# Minibinder design against Bacillus IscA

The target is the Fe-S cluster assembly iron-binding protein IscA from Bacillus.

Target sequence: MFTITNAAQEVLERAIKQEQQNEDEKLYVRLAIGISSCTPQLLTLSLEEKPIRGDQVYPFDHIDILIHEDEFKYFHHKQLDYIRDALGEARFQLIKL

Starting binder sequence: QQQEEEEEEQEEVFRFIRRTFTFNLEFLNGGNKEYFIKILMQRFYKYLTRRFPKLSPETFEIFRKLFEKELFEFLKRRQQ

Co-folded model of the target and the binder:
Amino acid sequence: MFTITNAAQEVLERAIKQEQQNEDEKLYVRLAIGISSCTPQLLTLSLEEKPIRGDQVYPFDHIDILIHEDEFKYFHHKQLDYIRDALGEARFQLIKL
Amino acid sequence: QQQEEEEEEQEEVFRFIRRTFTFNLEFLNGGNKEYFIKILMQRFYKYLTRRFPKLSPETFEIFRKLFEKELFEFLKRRQQ
């Protein structure tokens, strides 16, 4: 199934607070996969104001995540994490469970 | 009114663009920037068609140009 680490949730919660127009605005985090014939899948994120037809809402403790049904297969048995790369820069990564 | 509705739509799209650049270029960009930007543009097109399925070609082009302008300005600010 799909899950998210506490570290990723904390960063996303802070980003939502930075981007929301006021404390009452609900923002969702959409996860999506960009695909090219030449390179591996690329994770993308966006903050969106509402779900659309075909979205599944994944509620977690501090954030709600949207994944569109056309893309469910890319997130099966995956975990979203926020971890350091080899250069020491922290980034979101999709980890196989 | 129609003009007020159009202004609200433009503001929503502008927020989507800015927020998308913040997340993806700040938190995910670690490789080929040109390729990553192309993927973000494709994602923007999907967002527009799913959110506004009856968007006129003229309005679509306006939003596309807005995306490109905001991307250019965002990248300039990150030249640090």

All structures and binding outcomes here are computational predictions, and none comes from an assay.

## T22R+Y47R

The starting binder is the initial reference. Its Thr22, in helix 1, only grazes target Glu19, and its Tyr47, in helix 2, only grazes target Glu48. Should the binder carry T22R+Y47R, its predicted affinity will fall.

Each arginine forms a salt bridge with the neighboring glutamate, and Arg22 also hydrogen-bonds to target Gln18. However, the binder shifts, and its Arg15 loses a salt bridge to target Glu49. The new pairs may not repay that disturbance.

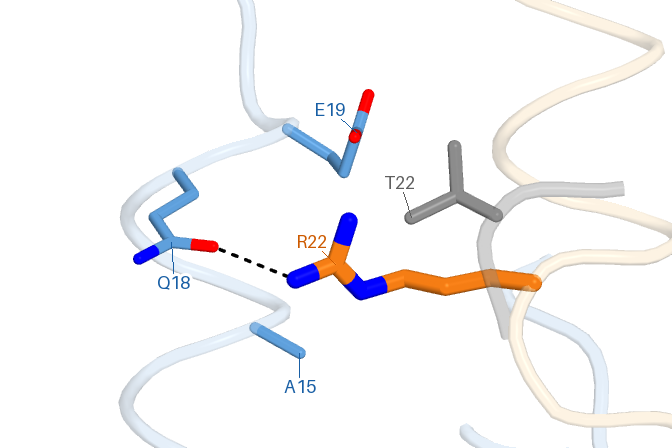
T22R beside target Ala15, Gln18 and Glu19, with the old side chain gray, the new one orange and target residues blue. These views use one predicted model apiece and draw its polar contacts as dashes; a bond that most other predictions lack is treated as absent in the text.

## T22R+R43Q

Thr22, at the edge of target Glu19, now changes together with Arg43 in helix 2. Arg43 pairs with target Glu48, hydrogen-bonds to Ser46 and rests against Ala32 and the like-charged Arg30. Predicted binding after T22R+R43Q is stronger, and this variant becomes the reference.

Arg22 forms a salt bridge with target Glu19, while Gln43 lies against target Thr44 and hydrogen-bonds to the Leu45 backbone. Since T22R appears in both variants so far, the partner edit probably makes the difference. A neutral amide can bond to the strand without bringing positive charge near target Arg30.

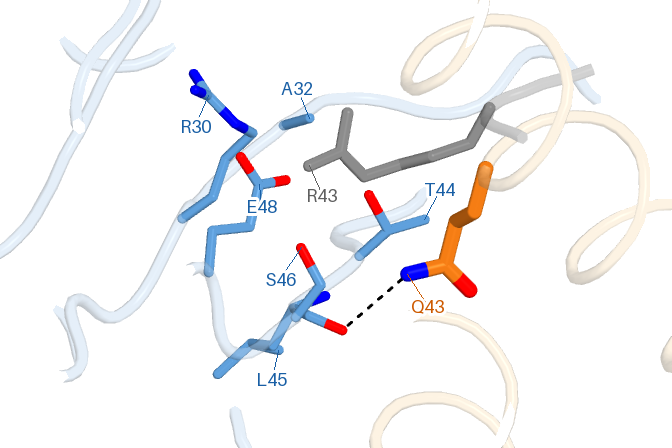
R43Q among target Arg30, Ala32, Thr44, Leu45, Ser46 and Glu48.

## K46N+R50F

In helix 2, Lys46 hydrogen-bonds to the backbone of target Ile33. Arg50 lies against target Ile52 and His68, near Arg30, and both binder residues form salt bridges with target Glu71. The K46N+R50F variant is predicted to bind much worse.

Phe50 keeps the packing, but Asn46 hardly reaches the target. Both salt bridges and the Ile33 bond disappear, as does the bond from binder Gln42 to the target Ile35 backbone. Helix 2 probably needs some of these polar attachments.

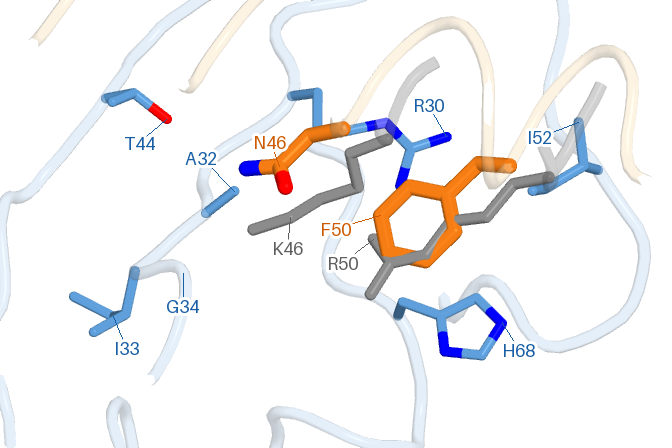
K46N+R50F near target Arg30, Ile33, Gly34, Thr44, Ile52 and His68.

## F27Y+R50D

Phe27, in helix 1, occupies a hydrophobic patch of target Val11, Ala15, Tyr82 and Phe92. Arg50 contacts target Ile52, His68 and Glu71. With F27Y+R50D, affinity is expected to fall.

Tyr27 loses Ala15, Asp50 keeps only Ile52, and binder Lys46 lets go of target Ile33 and Glu71. A hydroxyl may suit the patch poorly, or aspartate may be unwelcome near Glu71. This variant cannot separate the two.

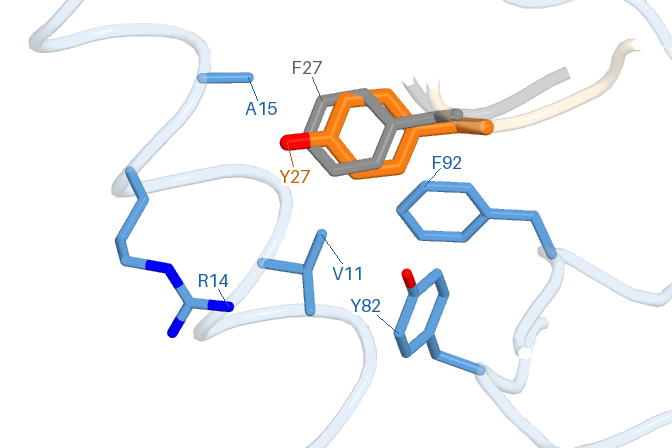
F27Y beside target Val11, Arg14, Ala15, Tyr82 and Phe92.

## R22N+E26R

Arg22 forms a salt bridge with target Glu19, while Glu26, one turn along helix 1, makes only marginal contact with target Gln18. Modelled binding after R22N+E26R is stronger, so both edits enter the reference.

Asn22 packs against and hydrogen-bonds to Glu19. Arg26 takes over the salt bridge, hydrogen-bonds to Gln18 and covers target Ala15. The pair engages more of the target helix and removes a negative charge near Glu19, either of which could help.

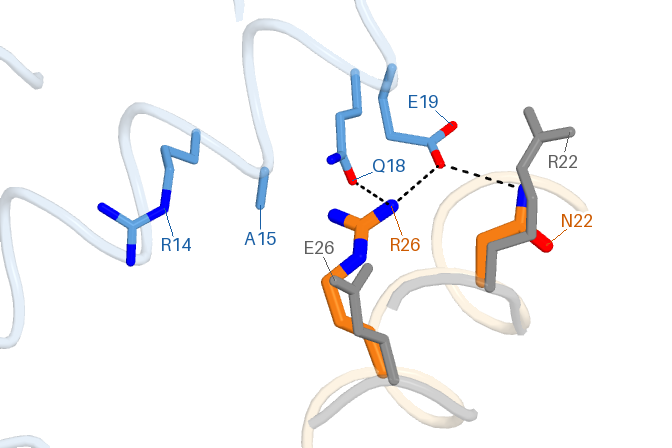
R22N+E26R facing target Arg14, Ala15, Gln18 and Glu19.

## L28N+Y47R

Leu28, in the binder's loop, has no lasting target contact in the reference, and Tyr47 just brushes target Glu48. The L28N+Y47R variant is predicted to bind far worse.

Asn28 bonds to the target Leu43 backbone, but Arg47 finds no firm partner. The binder shifts, losing the salt bridge from its Arg15 to target Glu49 and the packing of its Phe16 against target Glu48. Both variants containing Y47R shift, suggesting that this edit unsettles the binder's placement.

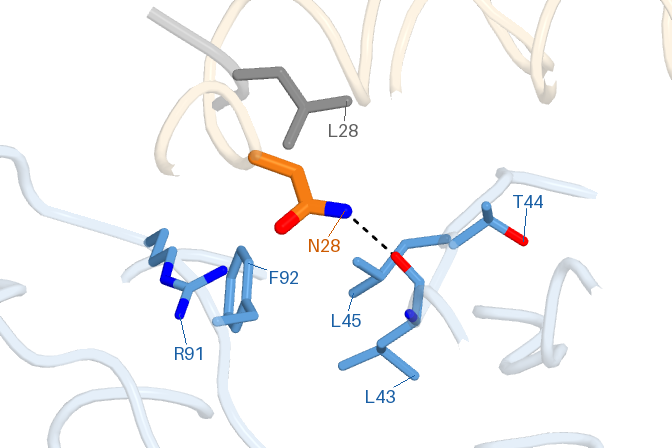
L28N near target Leu43, Thr44, Leu45, Arg91 and Phe92.

## R15N+Q43N

Arg15, in helix 1, pairs with target Glu49. Gln43 contacts target Thr44 and the Leu45 backbone. Should the binder carry R15N+Q43N, its predicted affinity will drop sharply.

Asn15 loses the salt bridge. Asn43 hydrogen-bonds to Thr44 but no longer to Leu45, and binder Arg50 parts from target Glu71. Both replacements are shorter, so lost reach may matter alongside lost charge.

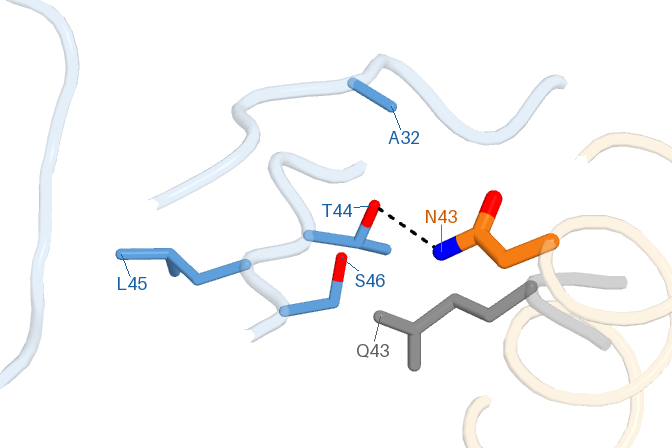
Q43N beside target Ala32, Thr44, Leu45 and Ser46.

## F16H+F27I

In helix 1, Phe16 rests against target Glu48, and Phe27 spans target Val11, Ala15, Tyr82 and Phe92. Computed binding after F16H+F27I is weaker.

His16 gains a bond to the target Leu47 backbone. Ile27 touches target Leu45 and Phe92 but leaves the rest of the patch, and binder Asn22 and Gln43 lose their hydrogen bonds. A smaller, branched side chain probably cannot cover what the ring does, though His16 may share responsibility.

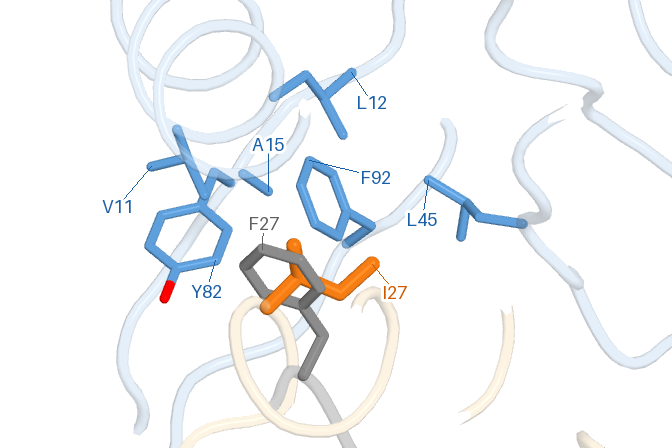
F27I among target Val11, Leu12, Ala15, Leu45, Tyr82 and Phe92.

## R26K+R50G

Arg26 contacts target Ala15, Gln18 and Glu19. Arg50 lies against target Ile52 and His68 and pairs with Asp70 and Glu71, close to Arg30. The R26K+R50G variant is predicted to bind about as well, and the reference stays.

Lys26 keeps only the Gln18 bond, and Gly50 makes almost no contact. Arg50 thus appears dispensable, perhaps because repulsion from target Arg30 offsets its salt bridges. This points toward Lys46 as the costlier loss in K46N+R50F, without proving it.

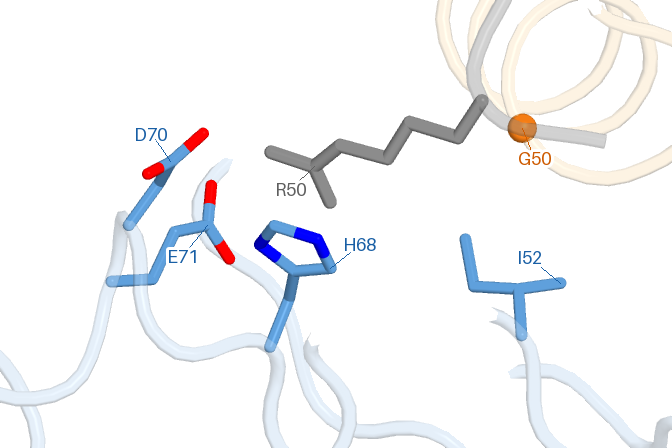
R50G near target Ile52, His68, Asp70 and Glu71.

## R19N+T20H

Arg19, in helix 1, forms salt bridges with target Glu25 and Glu49, bonds to the Glu19 backbone and packs against Glu19 and Leu27. Thr20 scarcely meets target Ser46. With R19N+T20H, predicted affinity falls steeply.

Asn19 contacts only target Leu47, and His20 remains peripheral. The likeliest cause is the loss of arginine, whose long side chain places a positive charge between two acidic residues.

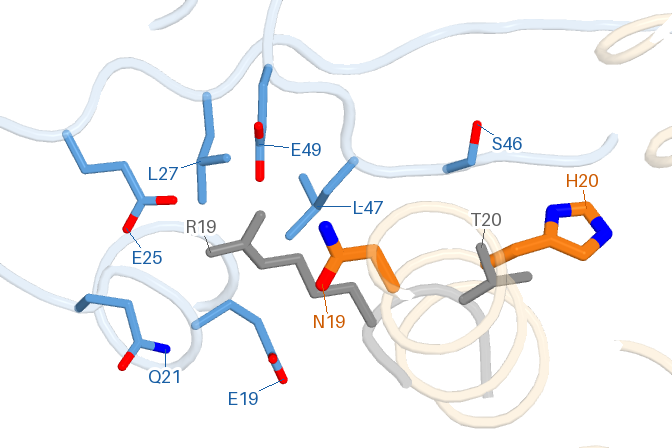
R19N+T20H near target Glu19, Glu25, Leu27, Ser46, Leu47 and Glu49.

## R15I+F16L

Arg15 pairs with target Glu49, and Phe16 lies against target Glu48. Predicted binding after R15I+F16L is much weaker.

Ile15 makes no stable contact, Leu16 packs against Glu49 instead of Glu48, and binder Asn22 and Gln42 lose hydrogen bonds. Both variants that remove Arg15 suffer large losses, which suggests its charge matters, although each carries a second edit.

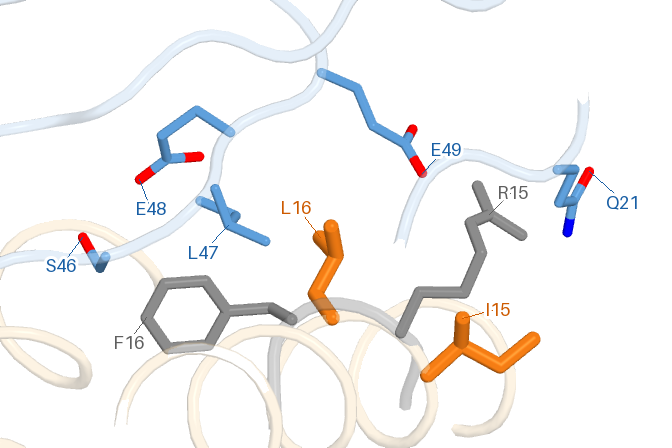
R15I+F16L beside target Gln21, Ser46, Leu47, Glu48 and Glu49.

## F23L+F36L

Phe23, in helix 1, contacts target Leu12, Ala15 and Leu45. Phe36, in helix 2, has no persistent target contact. The F23L+F36L variant is predicted to bind better and becomes the reference.

Leu23 lies along target Leu45, Ser46 and Leu47. Binder Phe16 gains contact with Ser46, and binder Arg19 with Leu47, so the smaller side chain may let helix 1 settle against this strand. Leu36 stays off the target, and the contacts do not explain any contribution it makes.

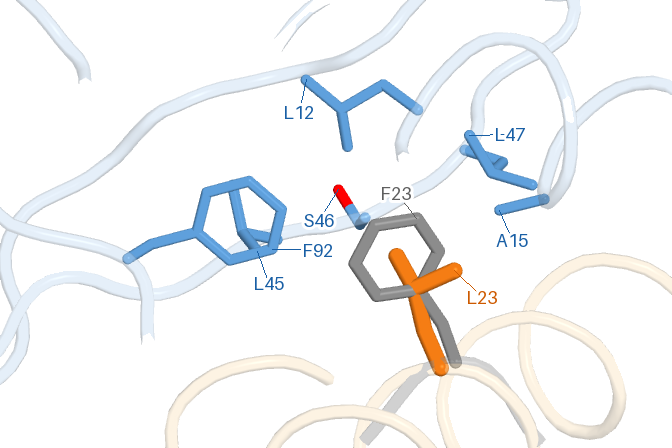
F23L among target Leu12, Ala15, Leu45, Ser46, Leu47 and Phe92.

## L23S+Q43L

Leu23 covers target Leu45 through Leu47, and Gln43 contacts target Thr44 and the Leu45 backbone. Should the binder carry L23S+Q43L, its modelled affinity will fall.

Ser23 makes little contact, and Leu43 keeps Thr44 but has no side-chain group for a hydrogen bond. Binder Phe27 also loses target Val11 and Ala15. Thinner packing and the missing backbone bond are both plausible causes.

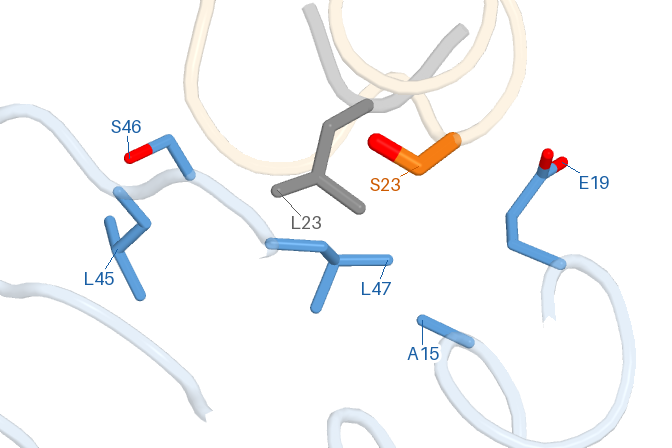
L23S near target Ala15, Glu19, Leu45, Ser46 and Leu47.

## E12V+R19Y

Glu12, in helix 1, skims target Glu49 and Lys50. Arg19 packs against target Glu19, Leu27 and Leu47, bonds to the Glu19 backbone and pairs with Glu25 and Glu49. Computed binding after E12V+R19Y is far weaker.

Val12 has no steady contact. Tyr19 preserves the packing but loses the hydrogen bond and both salt bridges. Together with the R19N variant, this suggests that bulk cannot replace arginine's charge and hydrogen bonding here.

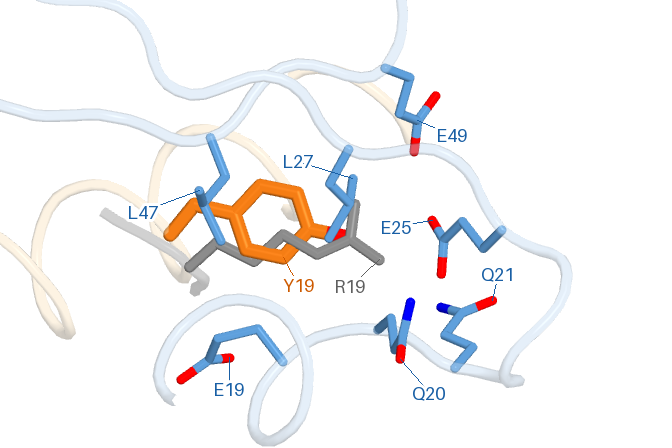
R19Y among target Glu19, Glu25, Leu27, Leu47 and Glu49.

## F27I+Q42R

Phe27 sits on target Val11, Ala15, Tyr82 and Phe92. Gln42, in helix 2, packs against target Ile35 and hydrogen-bonds to its backbone. The F27I+Q42R variant is expected to bind worse.

Ile27 again reaches only target Leu45 and Phe92, while Arg42 keeps the packing without the bond. Two declines with F27I and different partner edits strengthen the case for phenylalanine at 27.

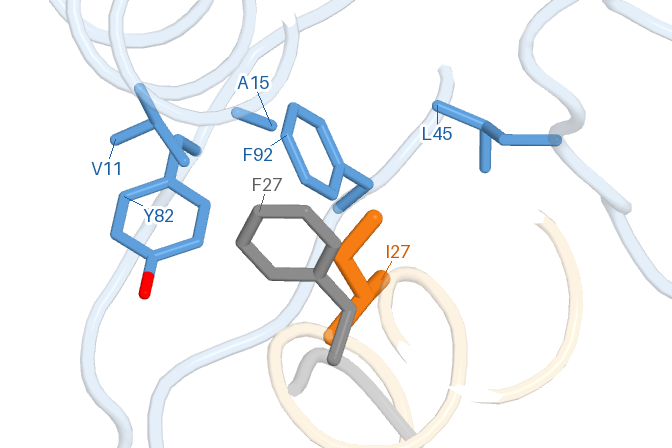
F27I beside target Val11, Ala15, Leu45, Tyr82 and Phe92.

## L23T+R26S

Leu23 lies along target Leu45 through Leu47. Arg26 covers target Ala15 and bonds to Gln18, near the like-charged Arg14. With L23T+R26S, predicted affinity holds roughly steady, and the reference is unchanged.

The binder shifts so that Thr23 meets target Ala15 and Glu19, while Ser26 contacts target Thr44 and bonds to the Leu45 backbone. These contacts may compensate for those lost, including binder Phe27's contacts with target Val11 and Ala15. The result need not mean that either edit is harmless in the reference pose.

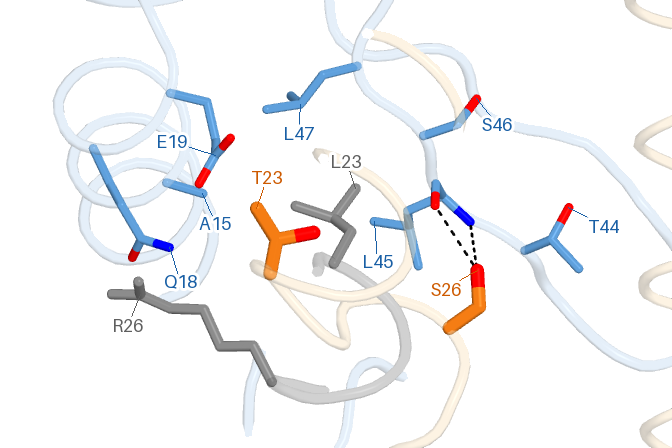
L23T+R26S near target Ala15, Gln18, Glu19, Thr44, Leu45 and Leu47.

## Q42E+Q43F

Gln42 and Gln43 hydrogen-bond to the backbone of target Ile35 and Leu45, respectively. Predicted binding after Q42E+Q43F is much weaker.

Glu42 is left with slight contact to Ile35, and Phe43 turns to target Arg30, Ala32 and Ser46. Neither side chain can donate a hydrogen bond, and binder Lys46 also loses its bond to target Ile33. Giving up three backbone bonds along helix 2 probably outweighs the new packing.

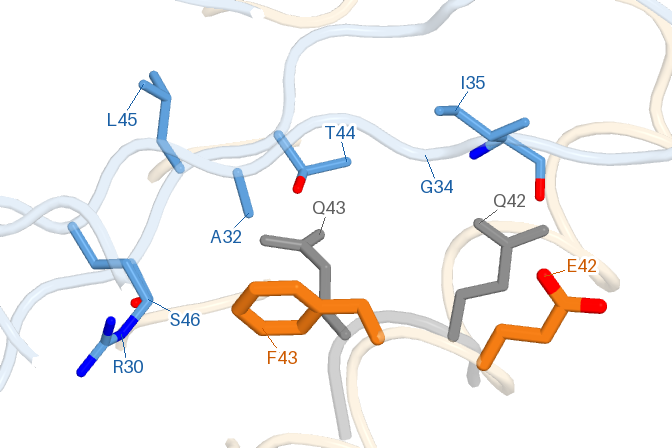
Q42E+Q43F beside target Arg30, Ala32, Ile35, Thr44, Leu45 and Ser46.

## The resulting design

The best design overall is the F23L+F36L variant, which differs from the start by T22N+F23L+E26R+F36L+R43Q. It is predicted to bind far better than the starting binder, with a confidently modelled interface.

Final binder sequence: QQQEEEEEEQEEVFRFIRRTFNLNLRFLNGGNKEYLIKILMQQFYKYLTRRFPKLSPETFEIFRKLFEKELFEFLKRRQQ

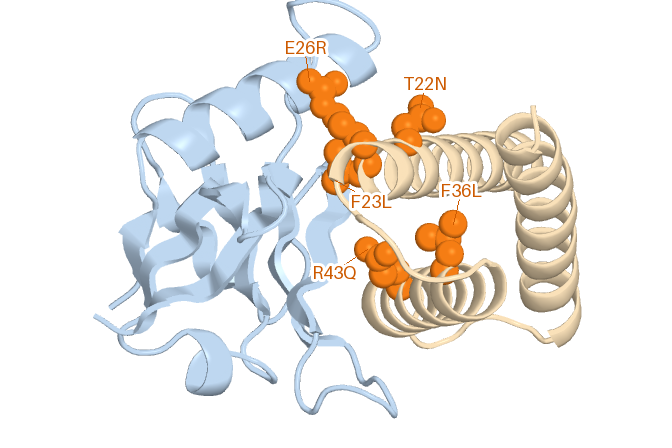
The whole final complex, with the target pale blue, the binder pale orange and side chains that differ from the start as orange spheres.

## What IscA wants from a binder

Because every variant changes two residues, preferences at single positions are inferences. On helix 1, the predictions favor long, positive side chains at 15 and 19, with Arg15 facing target Glu49 and Arg19 between target Glu25 and Glu49. They favor phenylalanine at 27 for the patch around target Val11, Tyr82 and Phe92, and leucine at 23 along the strand from target Leu45 to Leu47. Asn22 with Arg26 suits target Gln18 and Glu19, although position 26 tolerates lysine or serine in the combinations tried.

On helix 2, the predictions favor side chains that donate hydrogen bonds to the target backbone: Gln42 to Ile35, Gln43 to Leu45 and Lys46 to Ile33. Arg50 appears optional despite its many contacts.

They disfavor neutral replacements at 15 or 19, tyrosine or isoleucine at 27, shorter or hydrophobic replacements for Gln43, and arginine at 47. A new salt bridge does not ensure better predicted binding when the binder shifts and loses existing contacts.